Edits to an antibody Fv against a TypA/BipA C-terminal domain

The most distinctive residue of this site was an arginine on a target loop, flanked by a glutamine and a proline and within reach of both antibody chains. The target was a TypA/BipA C-terminal domain-containing protein from rosids, and the sequence may represent just one domain of it. All structures and outcomes here were computed, and nothing was measured.

Target sequence: MIDSHEIGFQVAFEDGSSTSYAIASSQERGQMFIGPGTEVYKGQIVGIHQRPGDLSLNVCKKKAATNVRSNKEQTVVLDTPLDYSLDDCIEYIQEDELVEVTPSSIRMCKNPKFAAAKKSR

Starting heavy and light variable domains: VH: QVQLQESGAELMKPGASVKLSCKTSGYDSARYAMEWLKQRPGHGLEWVGEILPGLGYIKYNEKFKGRATFTADTSSNMAYMQLSSLTTEDSAIYYCARPLGPGQVYLGYWGQGTSVTVSS VL: DIVMTQSPSSLSVSAGEKVTLSCKSSQSLYSSFFGKNYLAWYQQKPGQAPKLLIYGASTRDSGVPDRFTGSGSGTDFTLTISSVQAEDLAVYYCQNLDYSGMTFGAGTKLELK

Predicted complex (target, then binder):
Amino acid sequence: MIDSHEIGFQVAFEDGSSTSYAIASSQERGQMFIGPGTEVYKGQIVGIHQRPGDLSLNVCKKKAATNVRSNKEQTVVLDTPLDYSLDDCIEYIQEDELVEVTPSSIRMCKNPKFAAAKKSR
Amino acid sequence: QVQLQESGAELMKPGASVKLSCKTSGYDSARYAMEWLKQRPGHGLEWVGEILPGLGYIKYNEKFKGRATFTADTSSNMAYMQLSSLTTEDSAIYYCARPLGPGQVYLGYWGQGTSVTVSS
Amino acid sequence: DIVMTQSPSSLSVSAGEKVTLSCKSSQSLYSSFFGKNYLAWYQQKPGQAPKLLIYGASTRDSGVPDRFTGSGSGTDFTLTISSVQAEDLAVYYCQNLDYSGMTFGAGTKLELK
């Protein structure tokens, strides 16, 4: 019986390459599976959400273009992404999620056929 | 000091749209979600939804779908809620609120509330 | 959707008395994965915005007096005020979080005799 661990996930909103800016904010909302500079696609599970429900967020978002002349410099420390195996993926996923396996990668994603019915935005 | 300053009272007619504002100070508004809540006399508190502007995330309570729209301008520290197709049931006090922490859900900071009155 | 039921709907007590407010949810608010209950208590005094009292079912927010105690787990939660004071006149709301968002109870109104 697969009863349901009701883990919420952080889910990539759009295709692209993750940024340090977005990862720094995303990691405050749960443990990340990816670091900056990672190619992602819409619907890819990119981390755990620390509260119920999926969080669909733009991990490719860049810092707003500003000419920052702050008196304050802030060093952002990025967490080490969680490393996971295929077996870990099988334990994490629910009926509305898929594991994608390629020769070079293992990724999890929301199943588009189910995700629309369960989408948290 | 974290502060949330909401816009003033609104008198509206049915069918109109209203846009409420919440000015933030004392923290990095791109880092935290902004929550919106409705309180009708005798009906308690109702969650309208949330916006996380730094990562482009918005979620609406299903009861307000299609009528509520959240926007934010982090450079001016402003968050907005627009509510369309007003009815008398939308007469309420509307709050903006911020969680205790960036990924938290417990609402530690509240605006003073904006009264919206919808009448013919 | 989770239904939150608060009882009593109102309560009239004398200053110094101990009061216990109940909040029950239609589904468990406990996450075994995170080891947390997604439950908070808020106080709303007349003419004011709500104020967070308790989060995580039992943790007092900064500045909340020791007389306020949250307890319970799963579906049954209580807020206890060990010795009610005049300034505690308010409506008390419990709040959950689930995948669909936040839900608040209907509130318990506390009045002094």

Numbering runs sequentially along each chain rather than following an antibody scheme. The arginine was target R51. In the starting model it formed a salt bridge with heavy E50 and lay against heavy V105, light Y38 and light L97. Nearby, heavy R31, L52 and P102 met the helical target residues E28 and R29, while heavy L55 sat among target A22, S25, S26 and L57. Light F33 and F34 reached target I7, I48 and Q50. A script chose the edits, and each mutant was built on the best design so far and compared with it.

Mutant 1. Heavy L52F with heavy I58V underperformed the starting design in silico by a wide margin. Both positions are in CDR-H2, where L52 had rested against target R29 and I58 had no consistent contact. The mutant could not be placed confidently on the target. A rigid phenyl ring may have fitted poorly beside the arginine, or the smaller valine may have weakened the loop's support, but the two edits were never separated.

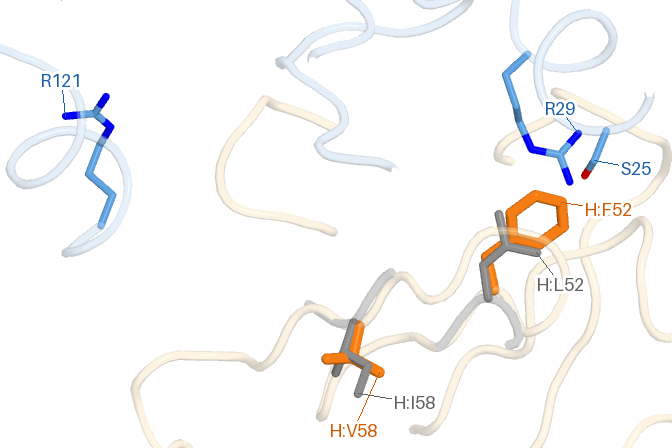
Heavy L52F and I58V near target S25, R29 and R121, with old side chains in gray, new ones in orange and target residues in blue. The close-ups each come from a single predicted structure, whose polar contacts are dashed; the text goes by what most predictions agree on, which may be fewer bonds.

Mutant 2. Heavy R31K plus light D98T was inferior by the score. R31, in CDR-H1, had lain along target E28 and formed a salt bridge with it. Lysine kept the backbone hydrogen bond to target R29 but lost both interactions with E28, and the pose moved. Light position 98 only grazed target P52 before and after. Arginine's broad, flat guanidinium group may suit this glutamate better than lysine's amine, though the light edit could also have contributed.

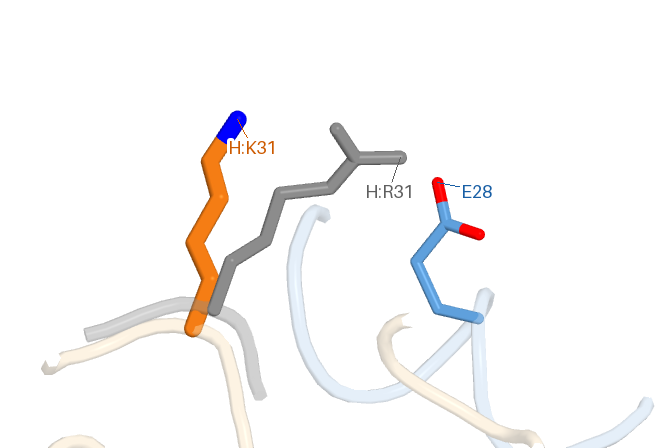
Heavy R31K beside target E28.

Mutant 3. Heavy Y32F finished level with the starting design in silico and was not kept. Tyrosine and phenylalanine both just brushed target R29. The hydroxyl of this CDR-H1 residue apparently added little to the modelled interface.

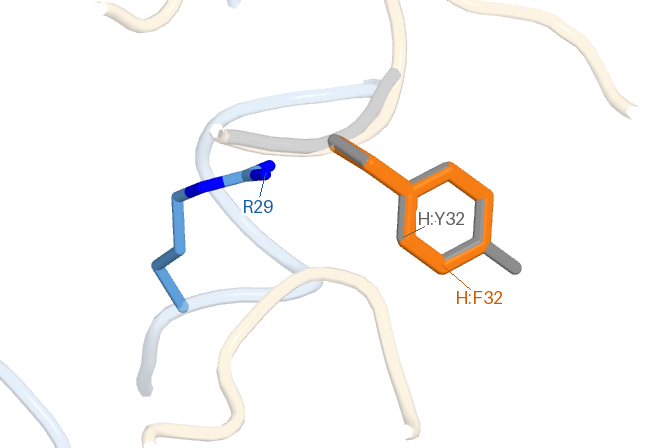
Heavy Y32F beside target R29.

Mutant 4. Shortening an acidic side chain with heavy E35D gave a design that underperformed in silico. Neither residue at this CDR-H1 position held a consistent contact with the target, yet the pose shifted. The contacts did not explain the result, although an indirect effect on the neighbouring loops is possible.

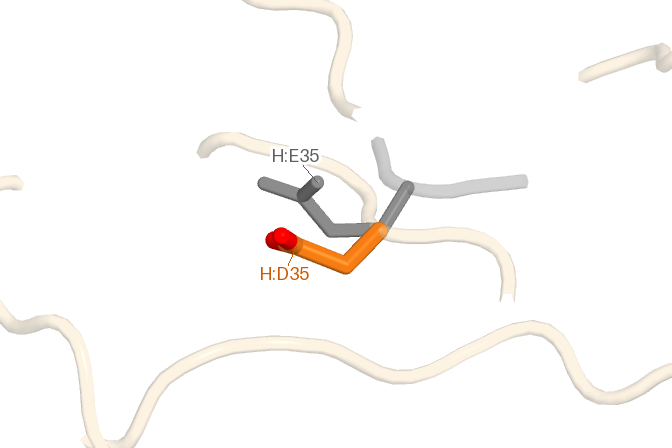
Heavy E35D, with no target residue close enough to be drawn.

Mutant 5. By the score, heavy G54W was far inferior. The glycine had sat in CDR-H2, only skimming target Y21 and K61, and with tryptophan no reliable pose emerged. There may have been no room for an indole so close to the target helix. The loop may also have needed backbone angles that glycine adopts more easily than other residues.

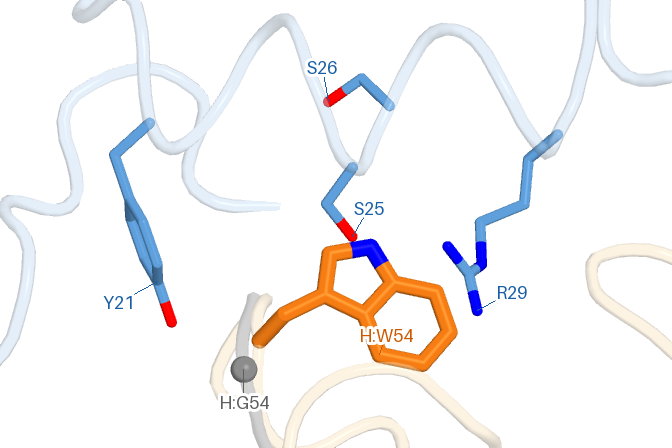
Heavy G54W laid onto the earlier design's pose, near target Y21, S25, S26 and R29.

Mutant 6. Heavy Y32D underperformed in silico. The tyrosine had made only marginal contact with target R29, and the aspartate mutant had no dependable pose, so there was no evidence of a new salt bridge. Since phenylalanine had been tolerated, the ring probably mattered, perhaps as support for the antibody's own loops. A negative charge near target E28 could also have been unfavorable.

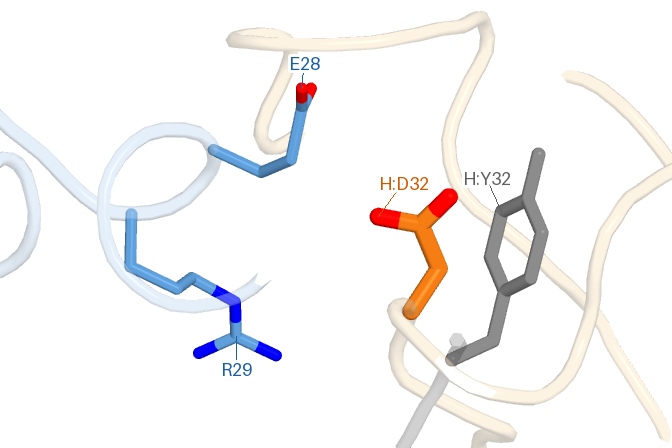
Heavy Y32D near target E28 and R29.

Mutant 7. The pairing of heavy R31N and heavy L55V proved greatly inferior by the score. R31 had supplied the charge partner for target E28. Heavy L55 had nestled against target A22, S25, S26 and L57, with its backbone hydrogen bonded to that of target N58. The mutant's placement was uncertain. Asparagine is short and neutral, and valine has less reach than leucine, so either edit could have removed an anchor.

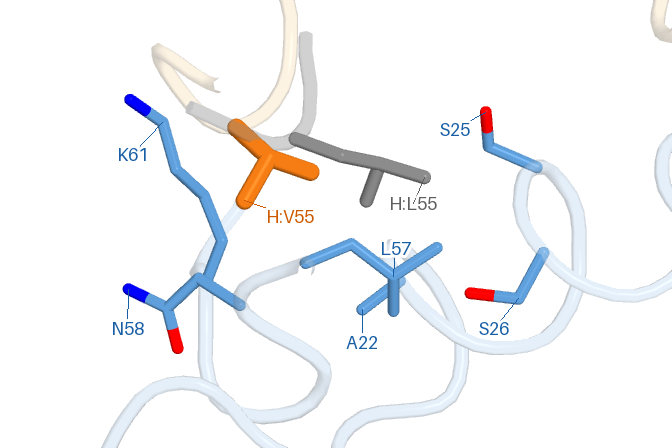
Heavy L55V laid onto the earlier design's pose, among target A22, S25, S26, L57, N58 and K61.

Mutant 8. Heavy L55T together with heavy Y57W underperformed severely in silico. The leucine had occupied the patch between target helix and strand, and Y57 had leaned on target L55 in that strand. No trustworthy pose remained. Threonine, like valine, is short and branches next to the backbone, so both results were consistent with a need for leucine's shape. Neither isolated it, however, and here the larger tryptophan may have crowded the strand.

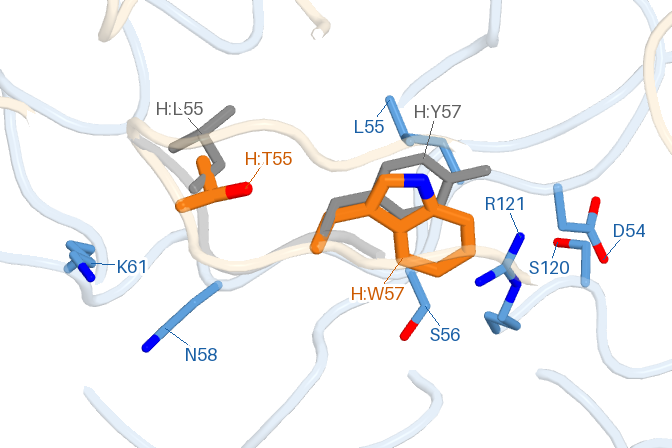
Heavy L55T and Y57W laid onto the earlier design's pose, near target D54, L55, S56, N58, K61, S120 and R121.

Mutant 9. Combining heavy R31Y with light Y38F left the design far inferior by the score. Tyrosine could not reproduce the salt bridge from R31 to target E28. Light Y38, in CDR-L1, had lain against target R51 and P52 and hydrogen bonded to the backbone of target Q50, a bond that phenylalanine's side chain cannot make. With a polar interaction at risk on each chain and no clear pose to inspect, the loss could not be assigned to either edit.

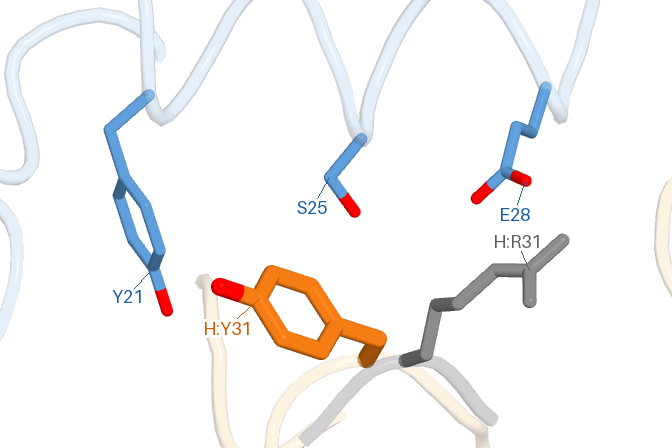
Heavy R31Y laid onto the earlier design's pose, near target Y21, S25 and E28.

Mutant 10. On its own, light Y38Q underperformed heavily in silico, and the prediction did not settle on a convincing pose. Glutamine can donate a hydrogen bond, but it lacks the flat ring that had covered target R51 and P52. Aromatic faces pair well with both arginine and proline, so losing that surface was a likely cause.

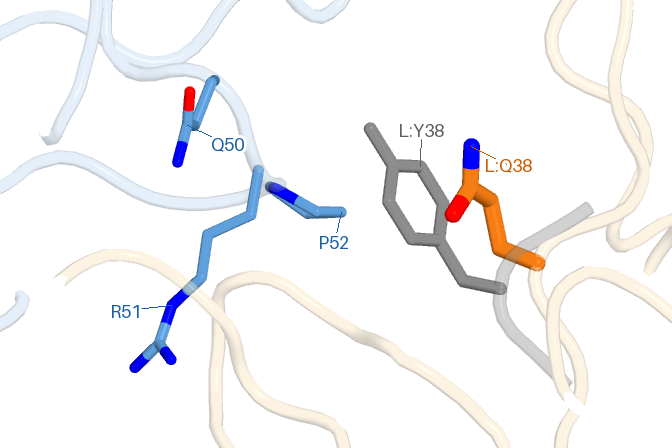
Light Y38Q laid onto the earlier design's pose, beside target Q50, R51 and P52.

Mutant 11. Light F34Y with light Y38F outperformed the starting design in silico and became the best design so far, so both edits were carried forward. F34 had simply rested on target Q50. As tyrosine, it hydrogen bonded to the backbone of target G8, H49 and R51 and lay along the loop from H49 to P52. F38 gave up the bond to Q50 but stayed against R51 and P52, while light L97 lost its contact with P52. In effect, a hydroxyl moved from one CDR-L1 ring to another, where it seemed better placed to meet exposed backbone groups. Neither edit was tested alone, but the hydroxyl at position 38 was evidently dispensable in this setting.

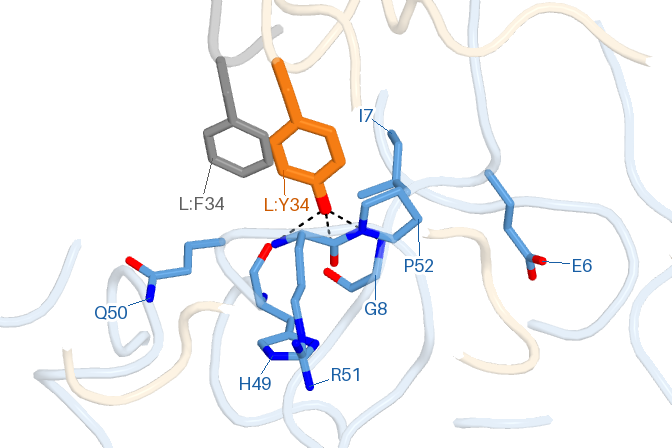
Light F34Y among target E6, I7, G8, H49, Q50, R51 and P52.

Mutant 12. Heavy G103H plus light S32M was markedly inferior by the score to mutant 11. G103, in CDR-H3, had hydrogen bonded through its backbone to target Q50, whereas light S32 had no regular contact. The mutant gave no credible pose. A histidine ring may have been hard to fit between the target's helix and its Q50 loop, though an effect of the methionine could not be excluded.

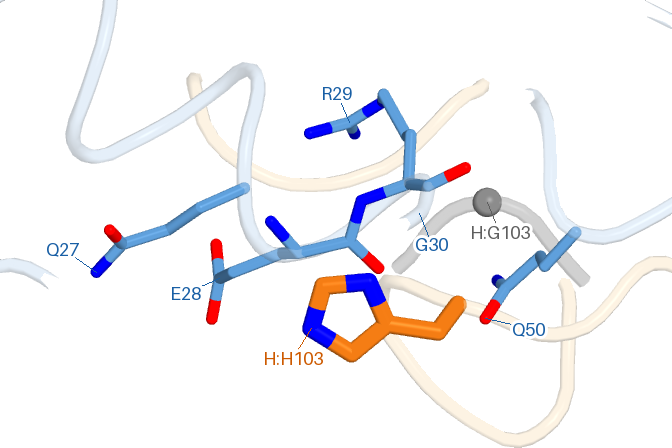
Heavy G103H laid onto the earlier design's pose, near target Q27, E28, R29, G30 and Q50.

Mutant 13. With heavy G103K and light S31H, the design underperformed the best design so far in silico. Position 103 exchanged its bond to target Q50 for a backbone-to-backbone bond with target E28 and a salt bridge with target D79. Light S31 had made no lasting contact, but histidine bonded to the backbone of target E6 and touched E6 and P52. The pose shifted, and heavy A30, R31 and V105 picked up contacts with target S25, V76 and Q50, respectively. These additions did not account for the decline, a reminder that a busier interface need not be a better one.

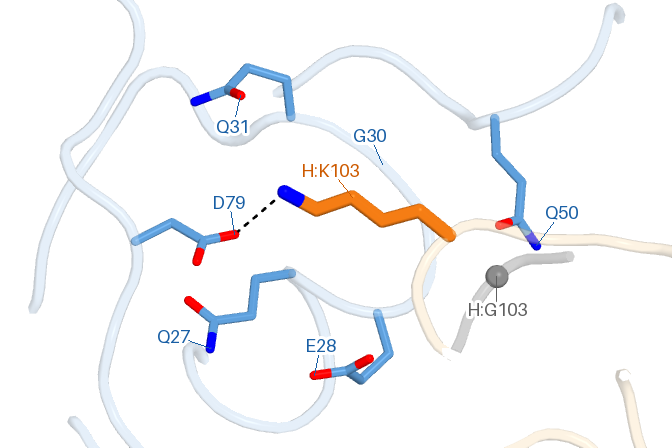
Heavy G103K near target Q27, E28, G30, Q31, Q50 and D79, with the old binder laid onto the new pose.

Mutant 14. Heavy Y32Q combined with light F33N underperformed badly in silico. Heavy Y32 had been at the fringe of target R29, and light F33 had covered a hydrophobic patch formed by target I7, I48 and Y92. The mutant could not be positioned with confidence. A small amide is a poor substitute for a phenyl ring on such a patch, but removing the ring at heavy 32 had already been costly in mutant 6, so both edits were plausible causes.

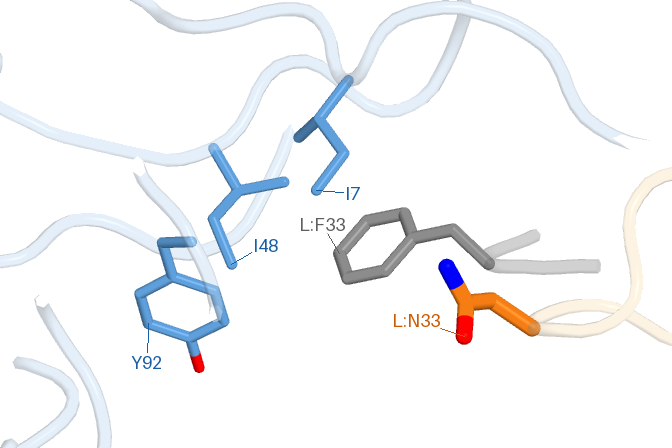
Light F33N laid onto the earlier design's pose, beside target I7, I48 and Y92.

Mutant 15. Heavy G103K alone roughly tied the best design so far by the score and was not carried forward. Lysine again reached target D79, and it also bonded to the backbone of target Q27 and E28 and lay against E28. Heavy A30, L55 and V105 gained contacts with target S25, K61 and Q50, respectively. In exchange, the bond from position 103 to Q50 disappeared and heavy P102 no longer rested on E28, so gains and losses may have cancelled. The tie suggested that light S31H, at least alongside this lysine, had caused the decline in mutant 13.

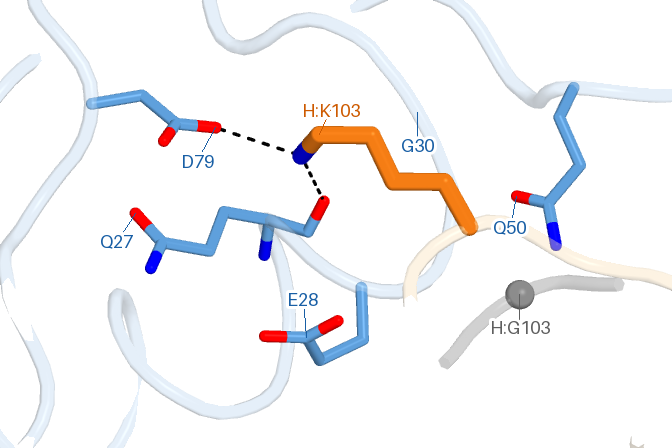
Heavy G103K near target Q27, E28, G30, Q50 and D79, with the old binder laid onto the new pose.

Mutant 16. The single edit heavy G103Y was inferior by the score, and by a long way. Where glycine had held target Q50 through its backbone, tyrosine left no well-defined pose. Lysine had shown that glycine was not essential here. The likelier reading was that a slender, flexible chain could thread out toward target D79 while a rigid ring could not be accommodated, which also fitted the histidine result.

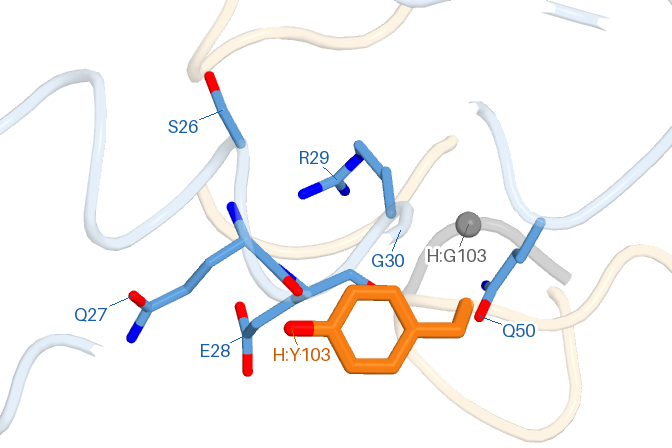
Heavy G103Y laid onto the earlier design's pose, near target S26, Q27, E28, R29, G30 and Q50.

Mutant 17. Heavy G56D was superior by the score and replaced mutant 11 as the best design so far. The glycine, in CDR-H2, had scarcely reached target K61. Aspartate formed a salt bridge with that lysine, hydrogen bonded to target N58 and sat snugly against both, while neighbouring heavy Y57 gained a contact with target L57. This edit stood alone, so the improvement belonged to it. A short carboxylate probably suited a spot where an amine and an amide were available as partners.

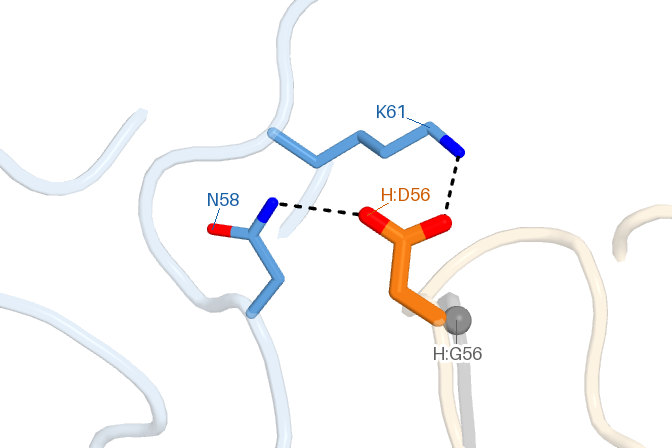
Heavy G56D beside target N58 and K61.

Mutant 17 was the best design overall, carrying heavy G56D, light F34Y and light Y38F. It far outperformed the start in silico, although its predicted interface was only moderately confident.

Final heavy and light variable domains: VH: QVQLQESGAELMKPGASVKLSCKTSGYDSARYAMEWLKQRPGHGLEWVGEILPGLDYIKYNEKFKGRATFTADTSSNMAYMQLSSLTTEDSAIYYCARPLGPGQVYLGYWGQGTSVTVSS VL: DIVMTQSPSSLSVSAGEKVTLSCKSSQSLYSSFYGKNFLAWYQQKPGQAPKLLIYGASTRDSGVPDRFTGSGSGTDFTLTISSVQAEDLAVYYCQNLDYSGMTFGAGTKLELK

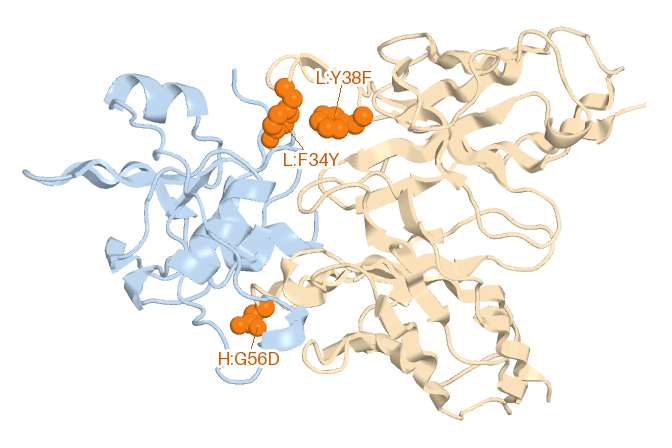
The final complex, with the target in pale blue, the binder in pale orange and side chains that differ from the start as orange spheres.

For this target, the predictions favored aromatic cover over the R51 loop, with tyrosine at light 34 bonding to the target backbone and a ring at light 38 against R51 and P52. They also favored aspartate at heavy 56, facing target N58 and K61. Heavy E50 remained the charge partner of target R51, though it was never varied.

With less certainty, because these positions were only edited in pairs, the models favored arginine at heavy 31 for target E28, leucine at heavy 52 against target R29, leucine at heavy 55 between the target's helix and strand, and phenylalanine at light 33 over target I7, I48 and Y92. Heavy 32 accepted either tyrosine or phenylalanine, and heavy 103 either glycine or lysine. The predictions argued against bulky rings at heavy 54 and 103, against replacing the rings at heavy 32 and light 38 with smaller polar side chains, and against shortening heavy E35, even though it had no consistent contact with the target.